# Substitutions in a minibinder against a bacterial DUF5348 protein

The target is a bacterial DUF5348 domain-containing protein.

Target sequence: MQPLLQPLRIPAGWLVQYNNGLYEIDPNPELVPEADGWWIFKEDMLTLWHERHNRLLDVGWYPEGNLEEGHYGLVMYEGDFTGELLYEFKTRDRTVLVAEIERLLWEVSCT

Starting binder sequence: NEEYLRRYYRQYLVKVEADGKTFEFTVTLPRSEKHPTDKIIKAARRYVKEQEGTRPKKVSVEIFPLN

This is the structural model for those sequences.
Amino acid sequence: MQPLLQPLRIPAGWLVQYNNGLYEIDPNPELVPEADGWWIFKEDMLTLWHERHNRLLDVGWYPEGNLEEGHYGLVMYEGDFTGELLYEFKTRDRTVLVAEIERLLWEVSCT
Amino acid sequence: NEEYLRRYYRQYLVKVEADGKTFEFTVTLPRSEKHPTDKIIKAARRYVKEQEGTRPKKVSVEIFPLN
Repeated sequence: MQPLLQPLRIPAGWLVQYNNGLYEIDPNPELVPEADGWWIFKEDMLTLWHERHNRLLDVGWYPEGNLEEGHYGLVMYEGDFTGELLYEFKTRDRTVLVAEIERLLWEVSCT
Repeated sequence: NEEYLRRYYRQYLVKVEADGKTFEFTVTLPRSEKHPTDKIIKAARRYVKEQEGTRPKKVSVEIFPLN
């Protein structure tokens, strides 16, 4: 199985620190083969860094590979992963996740 | 198989300080992991949340490879 990456509108000012894959596929066990859950729905999906405002935005799935009970986690820190927790959000809905990611990215960029 | 695990995985002792408290735990990652420090810090925040019931605001982390 080779899912496509989730399209995102990323405004200027944000750099991709790493992208291990936020895919355009929902966490439905009937859609995701059993062998693929562990690499599609993982903790380290996407990390973006805003250089000027020093904001780190991180997206993952928790717990890894648990399609039935897990959720997307969206967090924002000042600086790096040890820094001040500024925002957290969780959802199982990819459309809601994408909307919230793009909203936060724009909010920081317009500040 | 322990020999296989030691060859392809690395275990870390992690010491965490959050909100005036200290915690210790271990985490095992593939030796091929590209961002082990970031993953370990994420695990540390998760560990603290599980122990305390709430997410810490900040964490301070020391990481000691065991193999």

Every structure and binding outcome described here was computed rather than measured.

## 1. K57R and V59Q

The first variant combined K57R and V59Q in a binder loop, and predicted affinity decreased sharply. In the starting design, our baseline, Lys57 formed a salt bridge with target Glu84 and a backbone hydrogen bond with target Leu85. Val59 rested against target Thr82 and also bonded to it backbone to backbone. The variant could not be placed reliably on the target. A longer, polar glutamine may have disturbed the backbone pairing, but neither substitution was tested alone.

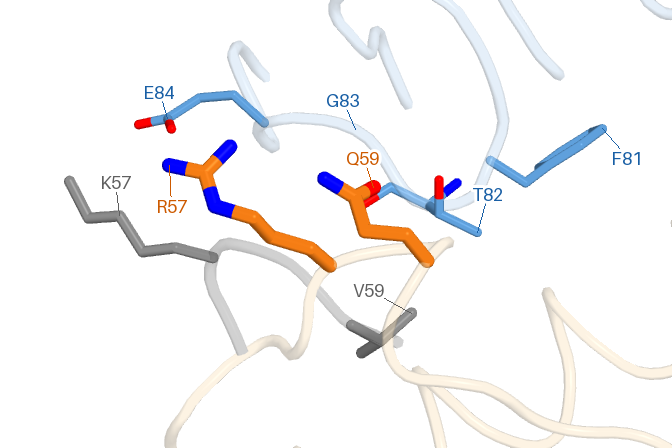
K57R and V59Q overlaid on the baseline pose near target Thr82 and Glu84, with old side chains gray, new ones orange and target residues blue. Dashes in these pictures mark polar contacts in a single prediction; the description keeps to bonds found in a majority of the models.

## 2. K57Q and K58W

Together, K57Q and K58W were predicted to be harmful. Gln57 kept the backbone bond to target Leu85 but lost the salt bridge to target Glu84. Trp58 touched Glu84, as the lysine had, and extended to target Gly83. Elsewhere, binder Lys39 lost its salt bridge to target Glu64. Removing two positive charges beside an acidic surface may have contributed, as may the bulk of tryptophan.

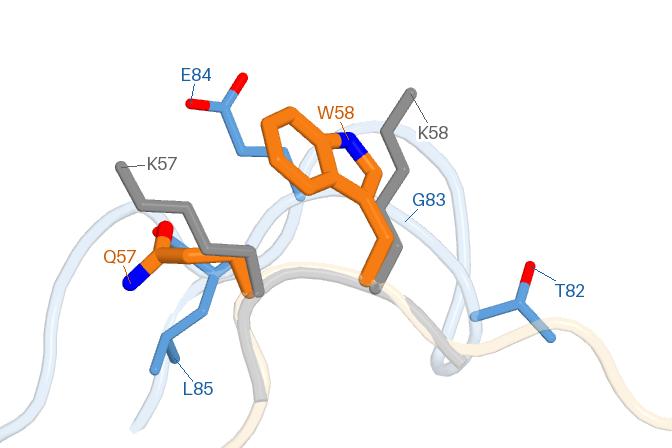
K57Q and K58W beside target Gly83, Glu84 and Leu85.

## 3. K42F and R45L

Predicted affinity fell steeply with K42F and R45L, both in the binder's second helix. Lys42 had formed a salt bridge with target Asp58, hydrogen-bonded to target Tyr62 and the Glu43 backbone, and lain against target Phe81. Arg45 had leaned on target Tyr77 while bonding to the backbone of Phe81, Thr82 and Gly83. Phenylalanine and leucine side chains cannot donate hydrogen bonds, which probably explains why no dependable complex emerged.

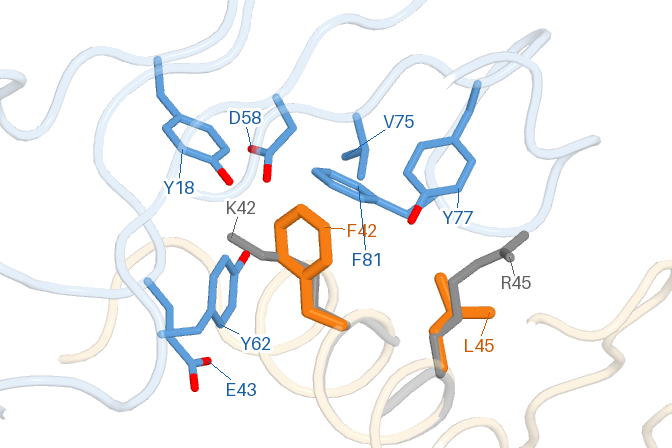
K42F and R45L overlaid on the baseline pose, with target Glu43, Asp58, Tyr62, Tyr77 and Phe81.

## 4. H35R and K58R

With the loop substitutions H35R and K58R, predicted affinity increased greatly. Arg35 preserved the histidine's contact with target Tyr18 and added a hydrogen bond to target Thr47. Lys58 had simply rested against target Glu84, whereas Arg58 also formed salt bridges with it and with target Glu78. Arginine's reach and charge seemed suited to both sites, although this variant could not apportion the gain. Both substitutions entered the baseline.

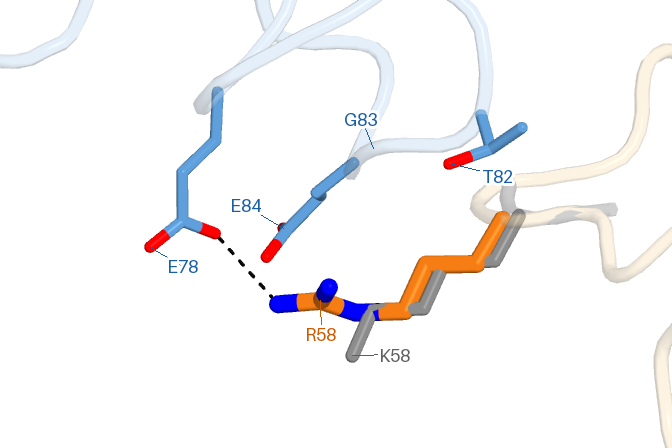
K58R beside target Glu78 and Glu84.

## 5. K42R and P56T

The pair K42R and P56T lowered predicted affinity. Arg42 retained the salt bridge to target Asp58 and the contact with target Phe81, and it also touched target Asp44. However, the hydrogen bonds to target Tyr62 and the Glu43 backbone disappeared, as did the one from binder Arg35 to target Thr47. Thr56, like the proline, only grazed target Leu85. Lysine's compact tip may fit its site better than a broad guanidinium, though losing proline could also have loosened the loop.

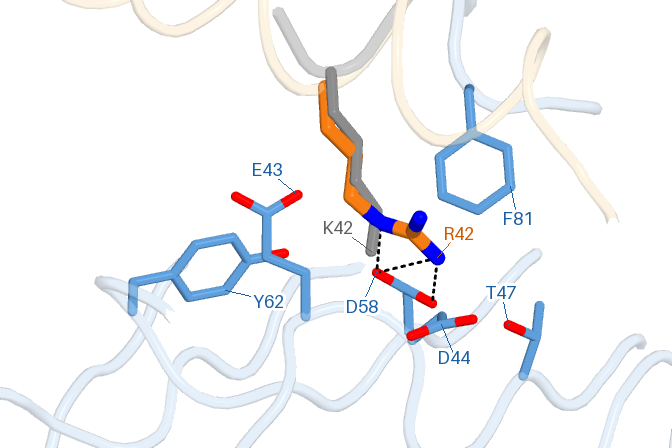
K42R among target Glu43, Asp44, Asp58, Tyr62 and Phe81.

## 6. E33R and R58H

Introducing E33R with R58H was predicted to be harmful. Binder Glu33 had sat near the similarly charged target Asp44, and Arg33 turned that encounter into a salt bridge. Binder Lys39 also gained one with target Glu43. His58, however, lost the links to target Glu78 and Glu84 and lay against Gly83 instead. The new charge pairs did not yield a net benefit, and either substitution could have been responsible.

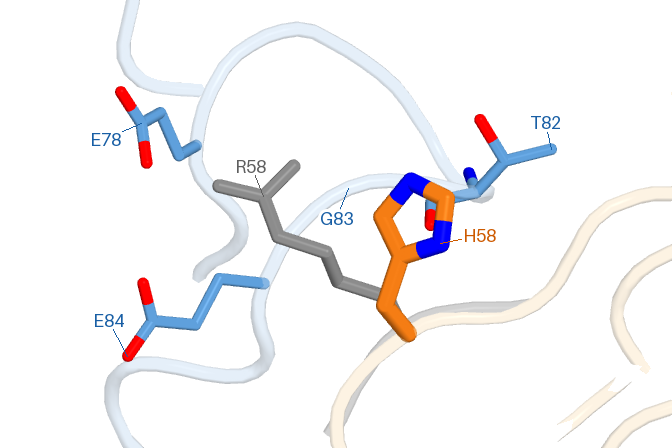
R58H near target Glu78, Gly83 and Glu84.

## 7. R35H and D38E

Predicted affinity decreased when the reversion R35H was combined with D38E in the second helix. His35 still lay against target Tyr18 but hydrogen-bonded to target Asn20 instead of Thr47. Glu38 kept the aspartate's contact with target Phe81 and reached Tyr18, touching and hydrogen-bonding to it. Its extra length also brought a negative charge near target Asp58. That repulsion, the loss of arginine, or both could account for the result.

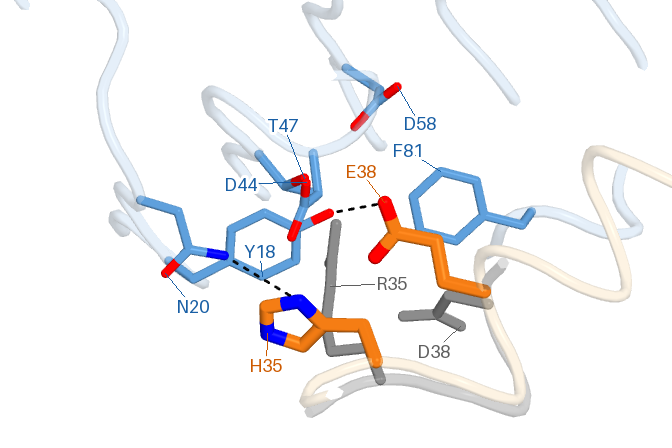
R35H and D38E with target Tyr18, Asn20, Thr47, Asp58 and Phe81.

## 8. R55S

On its own, the loop substitution R55S was predicted to be helpful. Arg55 had stretched across target Leu85 and Glu88, forming a salt bridge with the latter. Ser55 replaced all this with a hydrogen bond to Glu88. The contacts alone do not explain the gain, but a small hydroxyl may satisfy the carboxylate without the cost of ordering a long, flexible side chain. R55S joined H35R and K58R in the baseline.

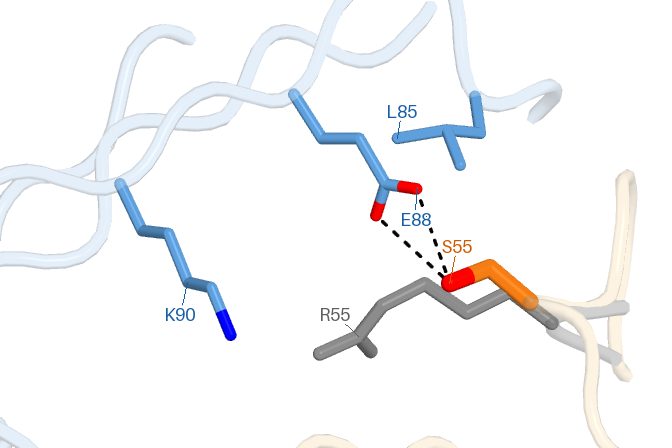
R55S near target Leu85, Glu88 and Lys90.

## 9. K42R and R45Y

A large decrease in predicted affinity followed K42R and R45Y, and the binder's position on the target became uncertain. K42R had still allowed a defined complex in variant 5, so suspicion fell mainly on Tyr45. A rigid ring with one hydroxyl is unlikely to reproduce arginine's bonding to the target backbone from Phe81 to Gly83.

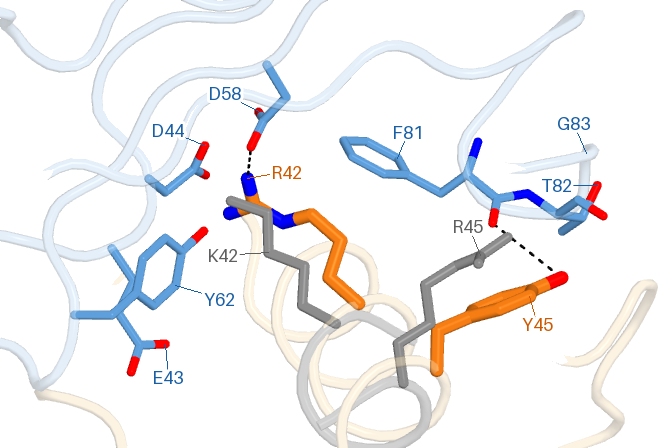
K42R and R45Y with target Asp58, Tyr62, Phe81, Thr82 and Gly83.

## 10. Q11S and V27H

Q11S and V27H left predicted affinity essentially unchanged. These positions lie in the binder's first and second strands, and neither made lasting contact with the target before or after substitution, which probably explains the tolerance. The baseline was retained.

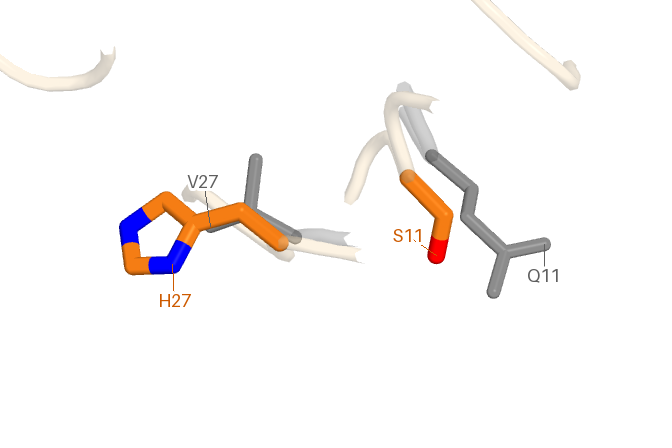
Q11S and V27H, with no target residue close enough to be drawn.

## 11. P56L and R58E

The combination of P56L and R58E was predicted to be very harmful. Leu56 only brushed target Leu85, much as proline had. Glu58 remained against target Glu84 but lost the salt bridges to it and to Glu78, while binder Lys39 gained one with target Asp44. Placing a carboxylate beside these glutamates was a plausible cause, with the loss of proline's rigidity a possible contributor.

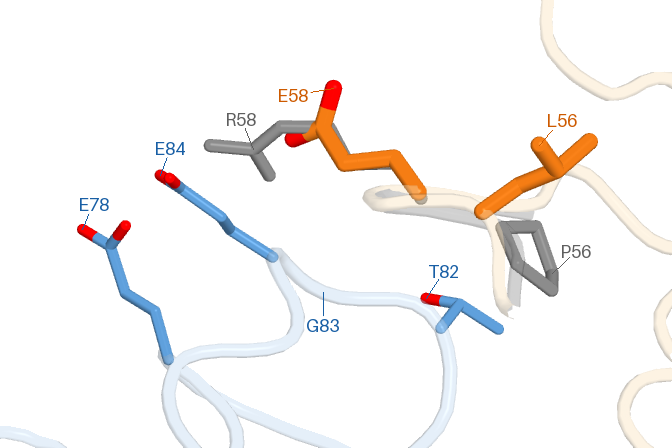
R58E and P56L near target Glu78 and Glu84.

## 12. K34R and R45Q

Predicted affinity declined with K34R and R45Q. Loop position 34 stayed peripheral, exchanging a glancing contact with target Tyr18 for one with Asn20. Gln45 still met target Tyr77 and bonded to the backbone of Phe81 and Gly83, but no longer to Thr82.

The neighboring binder loop also changed partners. The Lys57 backbone bond moved from target Leu85 to Glu84, Ser55 lost its bond to target Glu88, and Arg58 lost target Glu78. Glutamine appeared to be only a partial stand-in for an arginine that may help align this stretch.

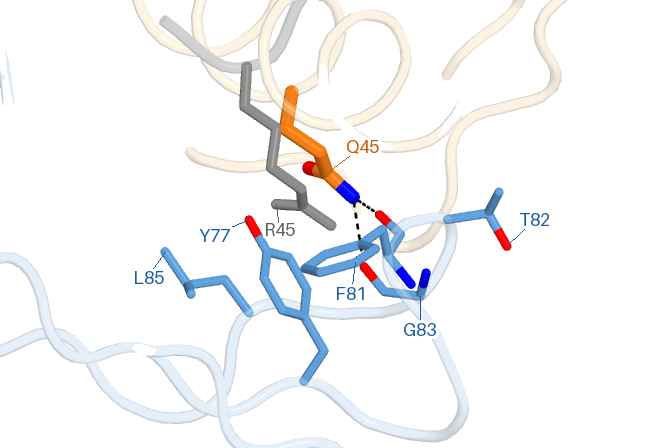
R45Q with target Tyr77, Phe81, Thr82 and Gly83.

## 13. R45Y

R45Y alone caused a severe drop in predicted affinity. No trustworthy bound arrangement was found, so this substitution was sufficient to reproduce the outcome of variant 9. Although target Tyr77 offers an aromatic neighbor, the site seems to depend on a slender side chain that can donate hydrogen bonds to the adjacent target loop.

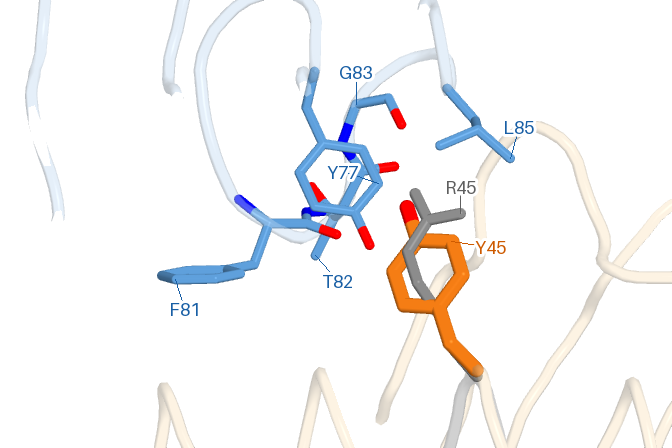
R45Y overlaid on the baseline pose near target Tyr77, Phe81, Thr82 and Gly83.

## 14. S55E

The single substitution S55E was predicted to be harmful. Glu55 touched target Leu85, but it gave up serine's hydrogen bond to target Glu88 and put a negative charge beside that residue. Repulsion was the likely cost. Since serine had also outperformed arginine, the position appeared to favor a small, neutral donor over a long side chain of either charge.

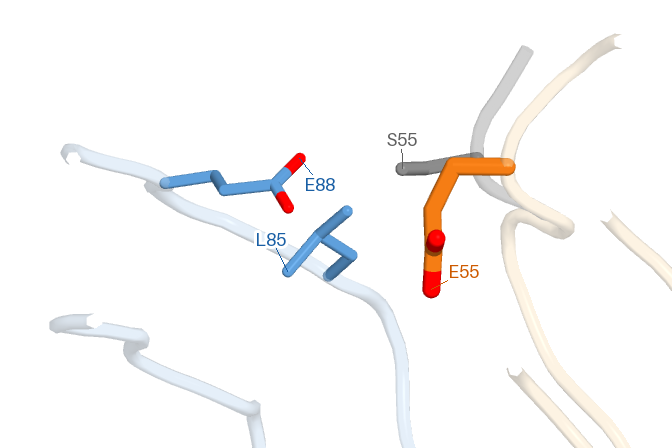
S55E beside target Leu85 and Glu88.

## 15. S55F and K57E

With S55F and K57E, predicted affinity decreased markedly. Phe55 lay against target Glu88 but could not hydrogen-bond to it. Glu57 preserved the backbone bond to target Leu85, by now the only steady contact at that position, while reversing the charge near an acidic target loop. The lost hydroxyl and the added negative charge may both have mattered.

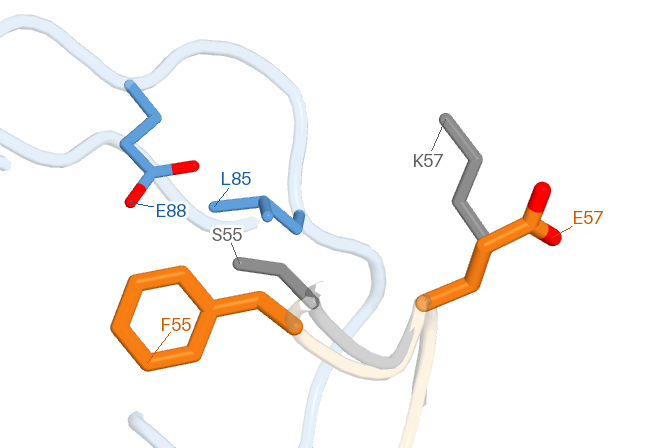
K57E and S55F near target Leu85 and Glu88.

## 16. K57S and R58K

K57S with R58K was predicted to be harmless, though it brought no gain and was not carried forward. Ser57 maintained the backbone bond to target Leu85, which requires no particular side chain. Lys58 still touched target Glu84 but formed no salt bridge with it or Glu78. Those charge pairs therefore seemed less important than they had looked in variant 4.

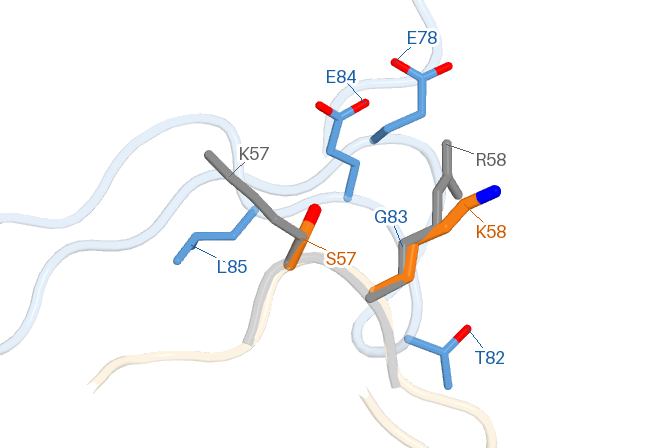
R58K and K57S with target Glu78, Glu84 and Leu85.

## 17. R58T

Predicted affinity held steady with R58T, and the baseline kept its arginine. Thr58 stayed against target Glu84 without either salt bridge, while binder Arg35, Lys39 and Lys42 each gained one with target Asp44. These may have compensated, but together with variant 16 the result suggested that Arg58 was dispensable. By inference, H35R was the likelier source of the gain in variant 4, and lost salt bridges alone were unlikely to explain variants 6 and 11.

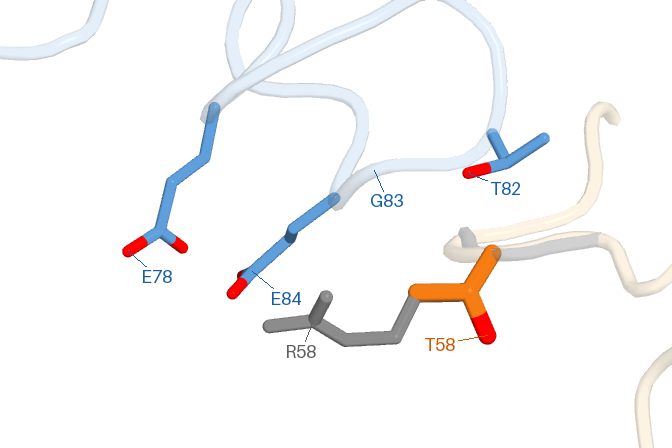
R58T near target Glu78 and Glu84.

## 18. R46A

R46A, in the second helix, made no appreciable difference to predicted affinity and was not adopted. Arg46 had formed a salt bridge with target Glu43 and rested on target Tyr62. Alanine made no persistent contact, although binder Lys39 gained a salt bridge with target Asp44. Unlike its neighbor Arg45, this arginine appeared to contribute little that could not be replaced.

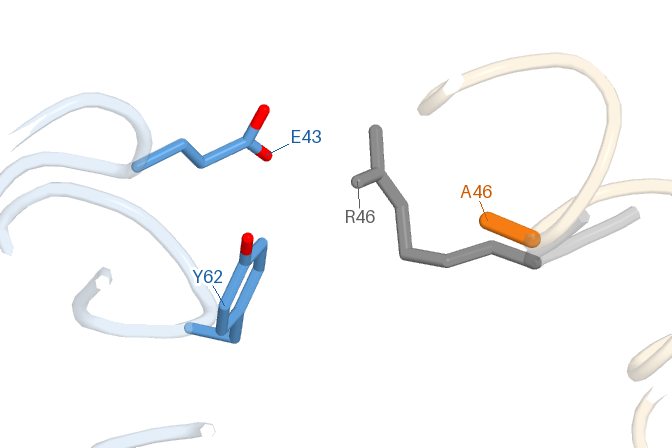
R46A with target Glu43 and Tyr62.

## 19. R35N and K39L

Pairing R35N with K39L was predicted to be strongly harmful. In the baseline, Arg35 contacted target Tyr18, hydrogen-bonded to Thr47 and also formed a salt bridge with target Asp58. The shorter Asn35 kept none of these. On the second helix, Lys39 had touched target Glu43 and paired with Glu64, whereas Leu39 merely lay against target Asp44. Losing reach and positive charge over this acidic patch probably drove the decline, though the two effects were not separated.

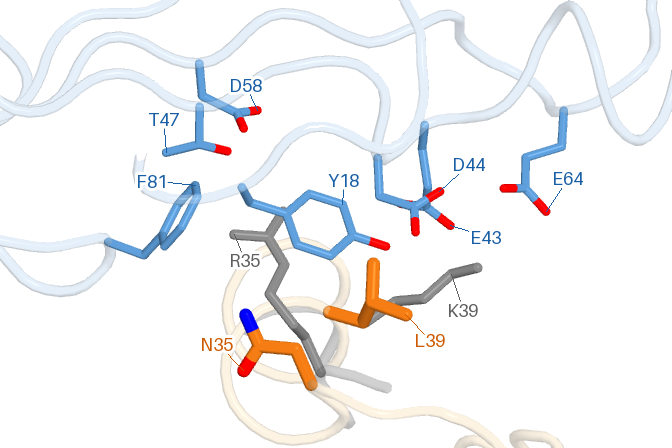
R35N and K39L with target Tyr18, Glu43, Asp44, Thr47, Asp58 and Glu64.

## What this target wants from a binder

The best design was variant 8, carrying H35R, R55S and K58R. Its interface was modelled with confidence, and its predicted affinity was far above that of the starting design.

Final binder sequence: NEEYLRRYYRQYLVKVEADGKTFEFTVTLPRSEKRPTDKIIKAARRYVKEQEGTSPKRVSVEIFPLN

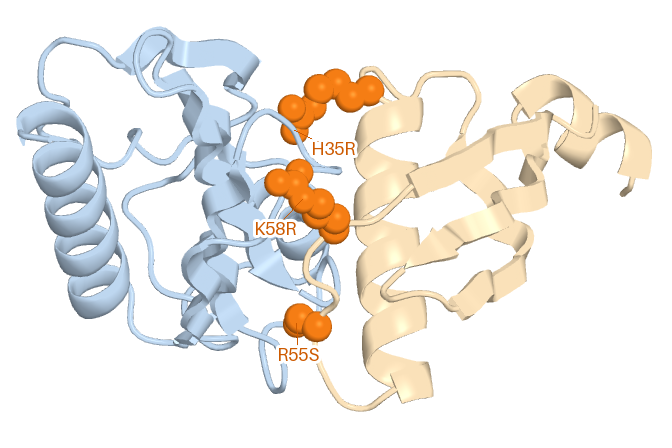
The final complex, with the target pale blue, the binder pale orange and the side chains that differ from the start as orange spheres.

The predictions favor positive, hydrogen-bonding side chains at specific sites on this acidic surface. The clearest case is binder Arg45, which lies against target Tyr77 and bonds to the backbone from Phe81 to Gly83. Binder Lys42, which links target Asp58, Tyr62 and the Glu43 backbone, and Arg35, which reaches target Tyr18, Thr47 and Asp58, also appear to carry the interface. Lys39 may help near target Glu64. These last three were only changed alongside other positions, so their individual roles are less certain.

Along the binder's loop, the predictions favor a small, neutral donor such as serine at 55, facing target Glu88, and intact backbone pairing from positions 57 and 59 to target Leu85 and Thr82. Val59 and the untested Ile41, which lies against target Phe81 and Thr82, supply nonpolar contact. Not every salt bridge is needed, since alanine at 46, threonine at 58 and serine at 57 alongside Lys58 were all tolerated.

The predictions argue against aromatic or aliphatic replacements for Arg45 and against glutamate at 55. More tentatively, they disfavor new negative charge at 38, 57 or 58, bulky rings at 55 or 58, and replacing Pro56 or Val59.